# Mutating a minibinder against a Bacillota MmcQ/YjbR protein

The target was an MmcQ/YjbR family DNA-binding protein from Bacillota.

Target sequence: MLRHRHNRKWFAVVMEVPRCKLHLEGEGTVDVLNLKCEPLMIGPLRHEPGVLPAYHMNKEHWITILLDSPFPPETIRSLLDLSFDLTR

Starting minibinder: QSLRENLRLLRALLRRLSKYPEIAAIMEDVLERLLRAGRVVIEPFGAGAQDEDAPPDFPDDPSIRPYFVIRPAAPAAQQ

Predicted starting complex, target first:
């Protein structure tokens, strides 16, 4: 039933994560959004403020976005649409 | 999972994101459209869904707060 497993793939995950788990300074937690990306996009995205290596996801296919960051919200819209297209 | 239940979960997700109003608006716009089209589902994490890329020890850490997983809906075209 390999098709059923593909139909259960995640494309976006929202969570609250302790800062220490993300190797960030300070106490408390941060809100994050994990998205799937094409591997070629990950390098350039990792250079943007607020983008981290994927938390608990395959770093070759995912990124983690800090929601309390300068990362542009309209870029999040585009990444959500692309992540949905990758998991179809 | 019904459209009503998915919309309830979307509202819970948006309450979680209320600190980030521009992001919440984008998430609402994208996800409501896809939910109403039957293209995605929202699940609370731990509902038995697993991605092959997710580590198995997640979410036993009590310091990680509730989160939502969004995935493509199963094809309704299977009749």
């Amino acid at each position: 039933m390999l098709r059923h497993r593909h139909n259960r793939k995640w494309f976006a995950v929202v969570m609250e994560v302790p800062r220490c788990k993300l190797h960030l300074e300070g106490e408390g937690t941060v809100d994050v959004l994990n998205l799937k990306c094409e591997p070629l996009m990950i390098g350039p995205l990792r250079h943007e403020p607020g983008v981290l290596p994927a938390y608990h996801m395959n770093k070759e296919h995912w990124i983690t976005i800090l929601l309390d960051s300068p990362f542009p919200p309209e870029t999040i819209r585009s990444l959500l649409d692309l992540s949905f297209d990758l998991t179809r | 999972q019904s459209l009503r239940e998915n919309l309830r979960l979307l509202r819970a997700l948006l309450r979680r994101l209320s600190k980030y109003p521009e992001i919440a608006a984008i998430m609402e716009d994208v996800l409501e459209r896809l939910l109403r089209a039957g293209r995605v589902v929202i699940e609370p994490f731990g509902a038995g869904a697993q991605d092959e890329d997710a580590p198995p020890d997640f979410p036993d850490d009590p310091s990680i707060r509730p989160y939502f997983v969004i995935r493509p809906a199963a094809p309704a075209a299977q009749q």

All structures and binding outcomes here were predicted by computer, and none was measured.

## Design 1: F68->V

The F68->V variant's predicted engagement with the target remained steady. In the binder's second strand, F68 made a backbone hydrogen bond with target V14. Valine kept that bond and added a nonpolar contact with the same residue, suggesting that the strand pairing did not need an aromatic ring. The starting sequence remained the baseline.

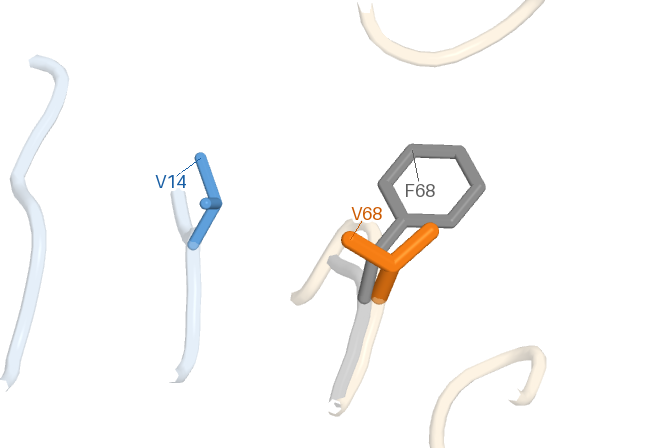
F68->V beside target V14, with the old side chain in gray, the new one in orange and the target in blue. These views use one predicted model apiece and draw its polar contacts as dashes; some don't hold up in repeat predictions, and the text doesn't count them.

## Design 2: F45->L + Q50->P

F45->L + Q50->P left modelled binding much as it was. In the binder's first strand, leucine settled against target W10, which phenylalanine had only grazed. Loop residue Q50 had brushed target R8 and W10, and proline brushed only W10. These looked like peripheral adjustments, and neither was kept.

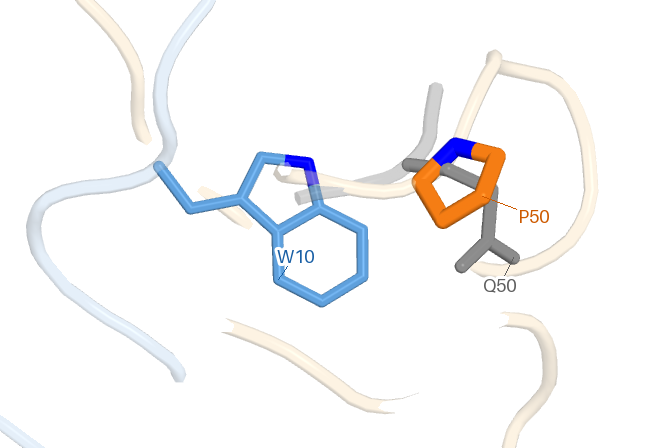
Q50->P near target W10.

## Design 3: D51->H

D51->H appeared to make the binder better at binding in the model. The loop aspartate had rested against target W10 and hydrogen-bonded to its backbone, whereas histidine found no stable partner. Elsewhere, binder R65 replaced R16 in a salt bridge with target E16, and binder P72 reached target K9. Releasing the loop may have let the rest sit better, although the contacts gave no clear explanation. This became the baseline.

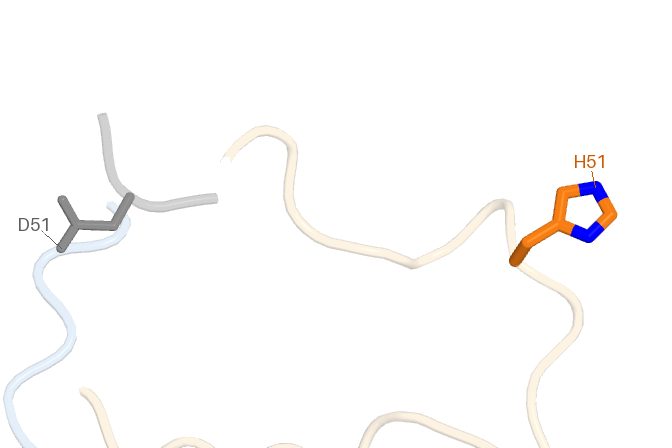
D51->H, with the old binder laid onto the new pose and no target residue near enough to draw.

## Design 4: R39->Y + V69->I

Relative to the baseline, R39->Y + V69->I was predicted to disfavor complex formation. In a binder loop, tyrosine preserved the contact with target F84 and removed a positive charge near target R88. In the second strand, V69 had touched target W10 and V13, but the bulkier isoleucine retained only W10. Salt bridges to target D81 and E16 also disappeared. I could not assign the loss to either mutation, and both were dropped.

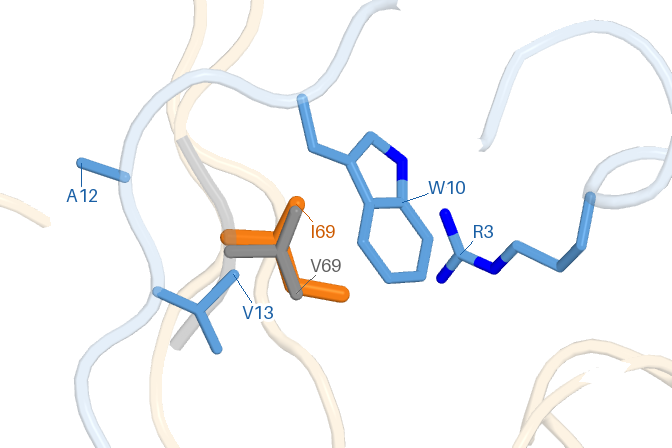
V69->I among target R3, W10, A12 and V13.

## Design 5: I26->V + L34->R

For I26->V + L34->R, the model expected binding to fall. Both sites lay in the binder's second helix. V26 stayed against target P73 and R77 but exchanged E74 for I76. R34 kept leucine's contact with target F84 and formed a salt bridge with target D81, which binder R33 gave up. The pair alone could not show which mutation was costly, and the baseline stood.

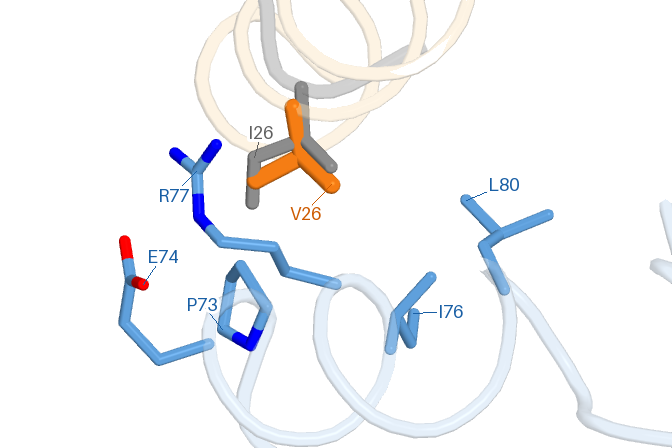
I26->V facing target P73, E74, I76, R77 and L80.

## Design 6: I26->V

With I26->V alone in place, predicted binding fell. Valine again touched target P73, I76 and R77, where isoleucine had touched P73, E74 and R77. Being one carbon smaller, it probably covered this face of the target helix less well. That could have accounted for design 5, leaving the effect of L34->R unresolved. Isoleucine stayed.

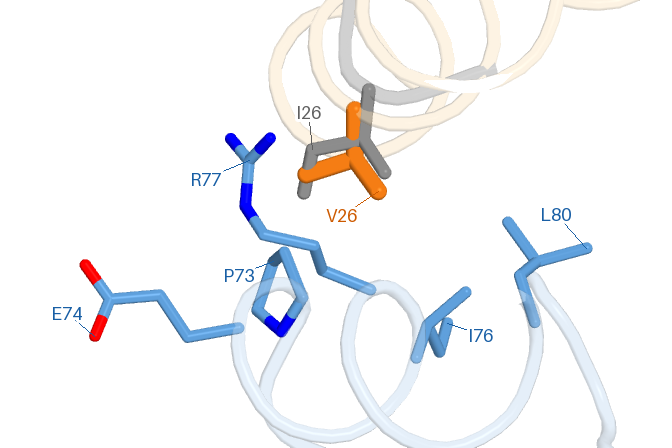
I26->V against target P73, E74, I76, R77 and L80.

## Design 7: I26->E

The I26->E variant's computed engagement with the target faded. Glutamate retained isoleucine's contacts with target P73, E74 and R77 and even added a salt bridge to R77. Partly burying a carboxylate costs hydration, however, and this one also lay near the acidic E74. Taken with valine, the result suggested a need for both bulk and hydrophobicity. It was not kept.

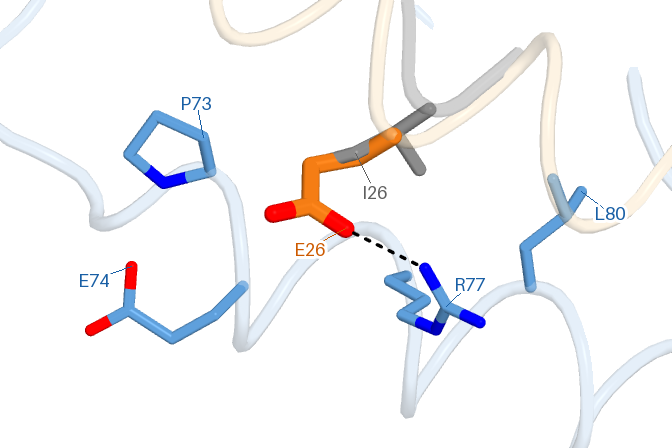
I26->E beside target P73, E74, R77 and L80.

## Design 8: K19->Y

K19->Y weakened predicted binding. From the loop between the binder's helices, lysine had formed a salt bridge with target D31, while tyrosine made no lasting contact. The loss of a complementary charge was a plausible cause, though contacts also slipped between binder I23 and target P73 and between binder V69 and target V13. Lysine was retained.

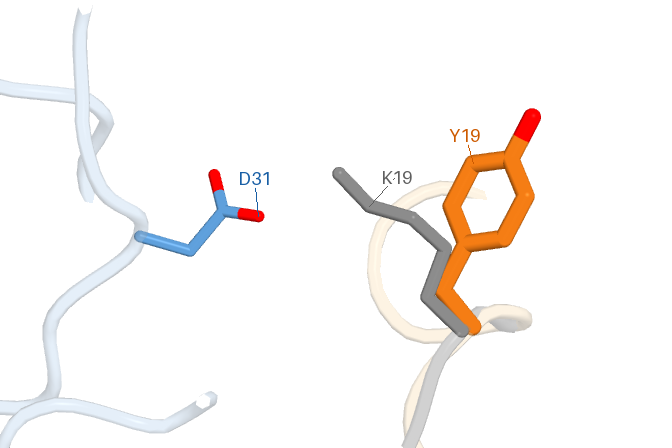
K19->Y near target D31.

## Design 9: E22->D

In the model, E22->D appeared to leave the binder worse at binding. Both acids touched target P73 from the start of the binder's second helix, so the local contact did not explain it. Aspartate is shorter and generally less favorable within helices, which may have mattered. Farther away, binder F58 lost target M15 and binder P72 lost target K9. The baseline was unchanged.

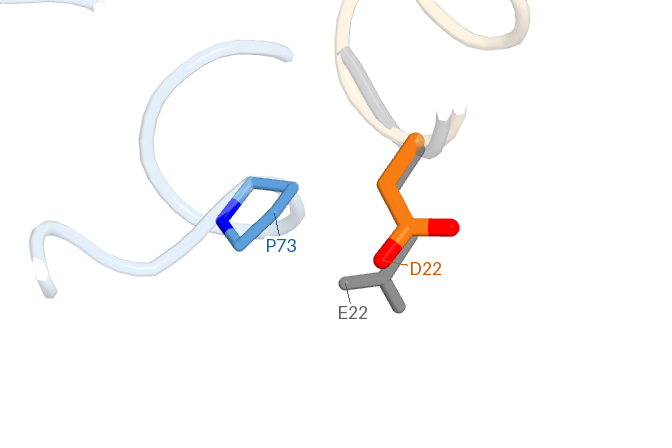
E22->D next to target P73.

## Design 10: S63->W + F68->M

Against the baseline, S63->W + F68->M seemed to disfavor the modelled complex. Loop residue S63 had skimmed target P18 and K21, and tryptophan, for all its size, only skimmed P18. M68 lost the backbone hydrogen bond to target V14 and sat loosely by target A12, V13 and V14, while binder Y67 took up a backbone bond to V14. The strand pairing may have been disturbed, but neither mutation was isolated, and neither was kept.

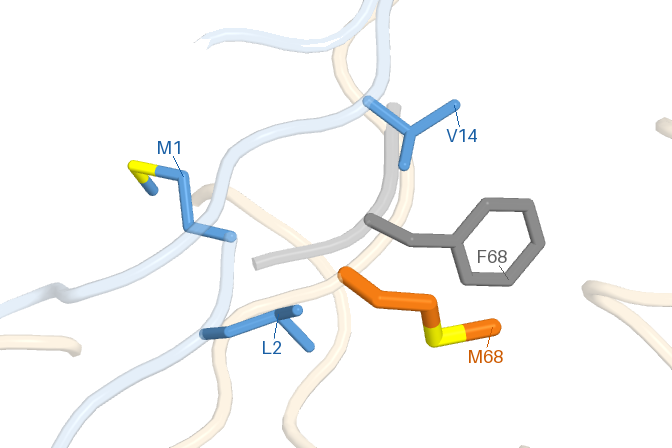
F68->M near target M1, L2 and V14.

## Design 11: Y20->D

For Y20->D, the model expected binding to fall sharply. From the loop between the binder's helices, tyrosine had hydrogen-bonded to target D31 and lain against D31, L67 and D68. Aspartate kept only the L67 contact and put a negative charge near both target aspartates. Lost ring packing, a lost hydrogen bond and electrostatic repulsion probably compounded one another. Tyrosine stayed.

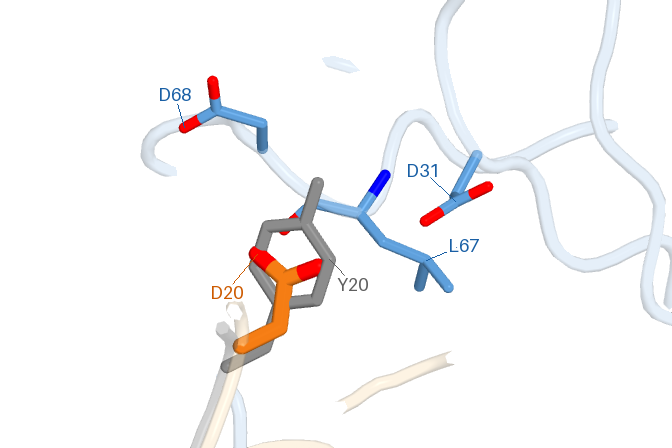
Y20->D among target D31, L67 and D68.

## Design 12: Y67->R

With Y67->R in place, modelled binding dropped. In the binder's second strand, tyrosine had lain against target V13 and M15. Arginine gave up both for a backbone hydrogen bond with target V14 and a salt bridge with target E16, while binder R65 lost its own bridge to E16. The polar gains apparently did not repay the uncovering of a hydrophobic patch, and the mutation was dropped.

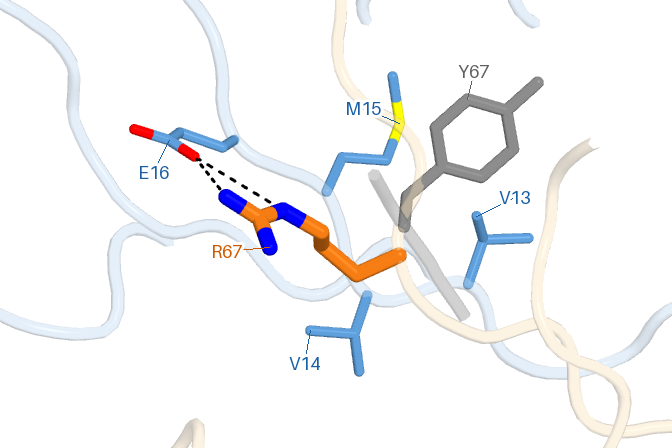
Y67->R along target V13, V14, M15 and E16.

## Design 13: I26->V + R71->A

The I26->V + R71->A variant's predicted engagement with the target weakened. V26 again exchanged target E74 for I76. In the binder's second strand, alanine still touched target W10, as arginine had. Because I26->V was unfavorable by itself, I could conclude only that R71->A did not rescue it. Neither was carried forward.

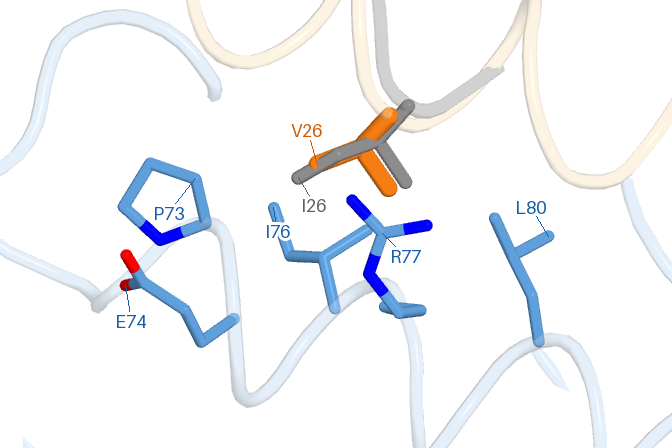
I26->V opposite target P73, E74, I76, R77 and L80.

## Design 14: Y67->M

Y67->M reduced computed binding. Methionine kept tyrosine's contact with target M15 but touched target V14 instead of V13. Hydrophobicity alone thus seemed insufficient. Both methionine and arginine had lost V13, suggesting that the broad, rigid ring was better shaped to span V13 and M15. Tyrosine remained in the baseline.

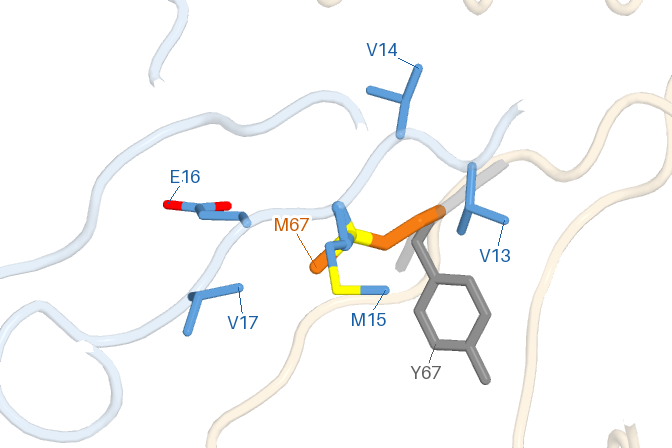
Y67->M beside target V13, V14, M15, E16 and V17.

## Design 15: I70->V

In the model, I70->V appeared to make a poorer binder. Valine preserved this strand position's backbone hydrogen bonds and side-chain contacts with target F11 and A12. The unchanged partners offered no explanation, though the smaller side chain may have filled the space less snugly. Isoleucine was retained.

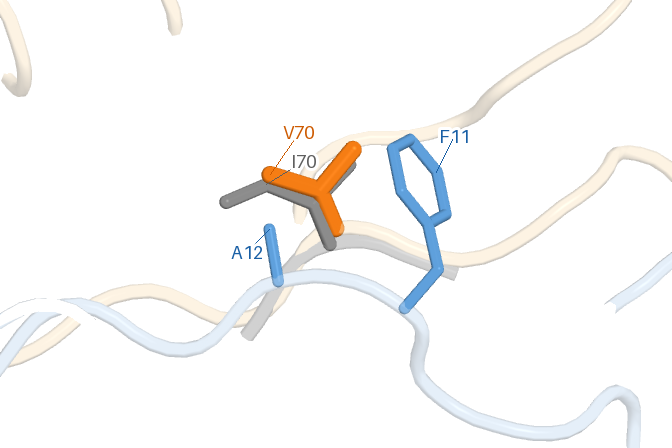
I70->V against target F11 and A12.

## Design 16: R39->H

Relative to the baseline, R39->H was predicted to disfavor complex formation. Like tyrosine in design 4, histidine kept the contact with target F84 and relieved the like-charge approach to target R88, so that repulsion was apparently not limiting. Arginine's long, flexible chain may have suited the site better than a ring. Both designs also lost the contact between binder V69 and target V13. Arginine stayed.

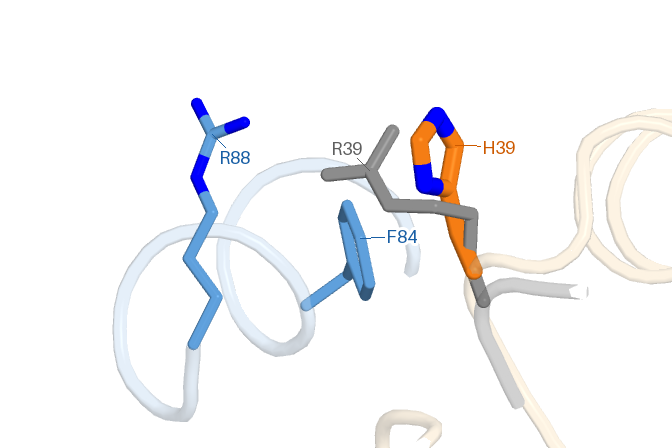
R39->H near target F84 and R88.

## Design 17: L34->R + P72->V

For L34->R + P72->V, the model expected binding to rise. R34 again touched target F84 and took over the salt bridge to target D81 from binder R33. At the end of the binder's second strand, proline had touched target K9, F11 and T87. Valine kept F11 and T87, added F84 and R88, and made a backbone hydrogen bond with K9. Unlike proline, it has an amide hydrogen to donate, so it may have extended the strand pairing. Neither mutation was tested alone, so the credit belonged to the pair, and both were kept.

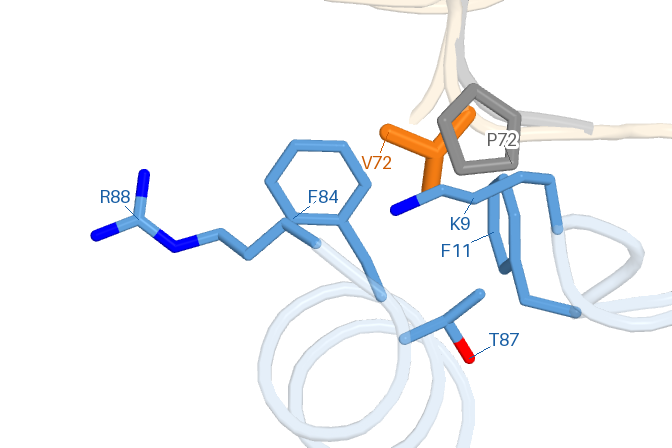
P72->V among target K9, F11, F84, T87 and R88.

## The final design

The best design carried L34->R + D51->H + P72->V. It was predicted to bind far better than the starting sequence, and its interface was modelled with confidence.

Final minibinder: QSLRENLRLLRALLRRLSKYPEIAAIMEDVLERRLRAGRVVIEPFGAGAQHEDAPPDFPDDPSIRPYFVIRVAAPAAQQ

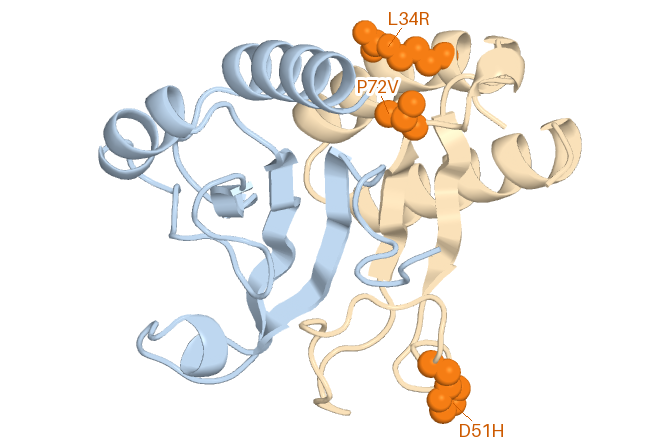
The final complex, with the target in pale blue, the binder in pale orange and the side chains that differ from the start as orange spheres.

## What this target wants

The predictions favored a binder strand paired along target K9, F11, A12 and V14, through the backbone of binder positions 68, 70 and 72. Position 67 preferred tyrosine over the target's V13 and M15, position 70 preferred isoleucine to valine, and position 68 accepted phenylalanine or valine. Valine at 72, together with arginine at 34, was favored around target F84.

Along the target helix bearing P73 and R77, the model favored a bulky hydrophobic residue at binder position 26 and glutamate over aspartate at 22. Arginine was preferred to histidine at 39, despite the nearby target R88. The acidic patch at target D31 and D68 called for tyrosine at binder position 20, which could both pack and hydrogen-bond. Lysine was preferred to tyrosine at 19, although its salt bridge was absent from the final model. Histidine was favored over aspartate at 51 without holding the target directly.

Above all, the predictions argued against an acid at binder position 20. They also discouraged trimming the isoleucines at 26 and 70, or trading the hydrophobic coverage at 26 or 67 for a salt bridge.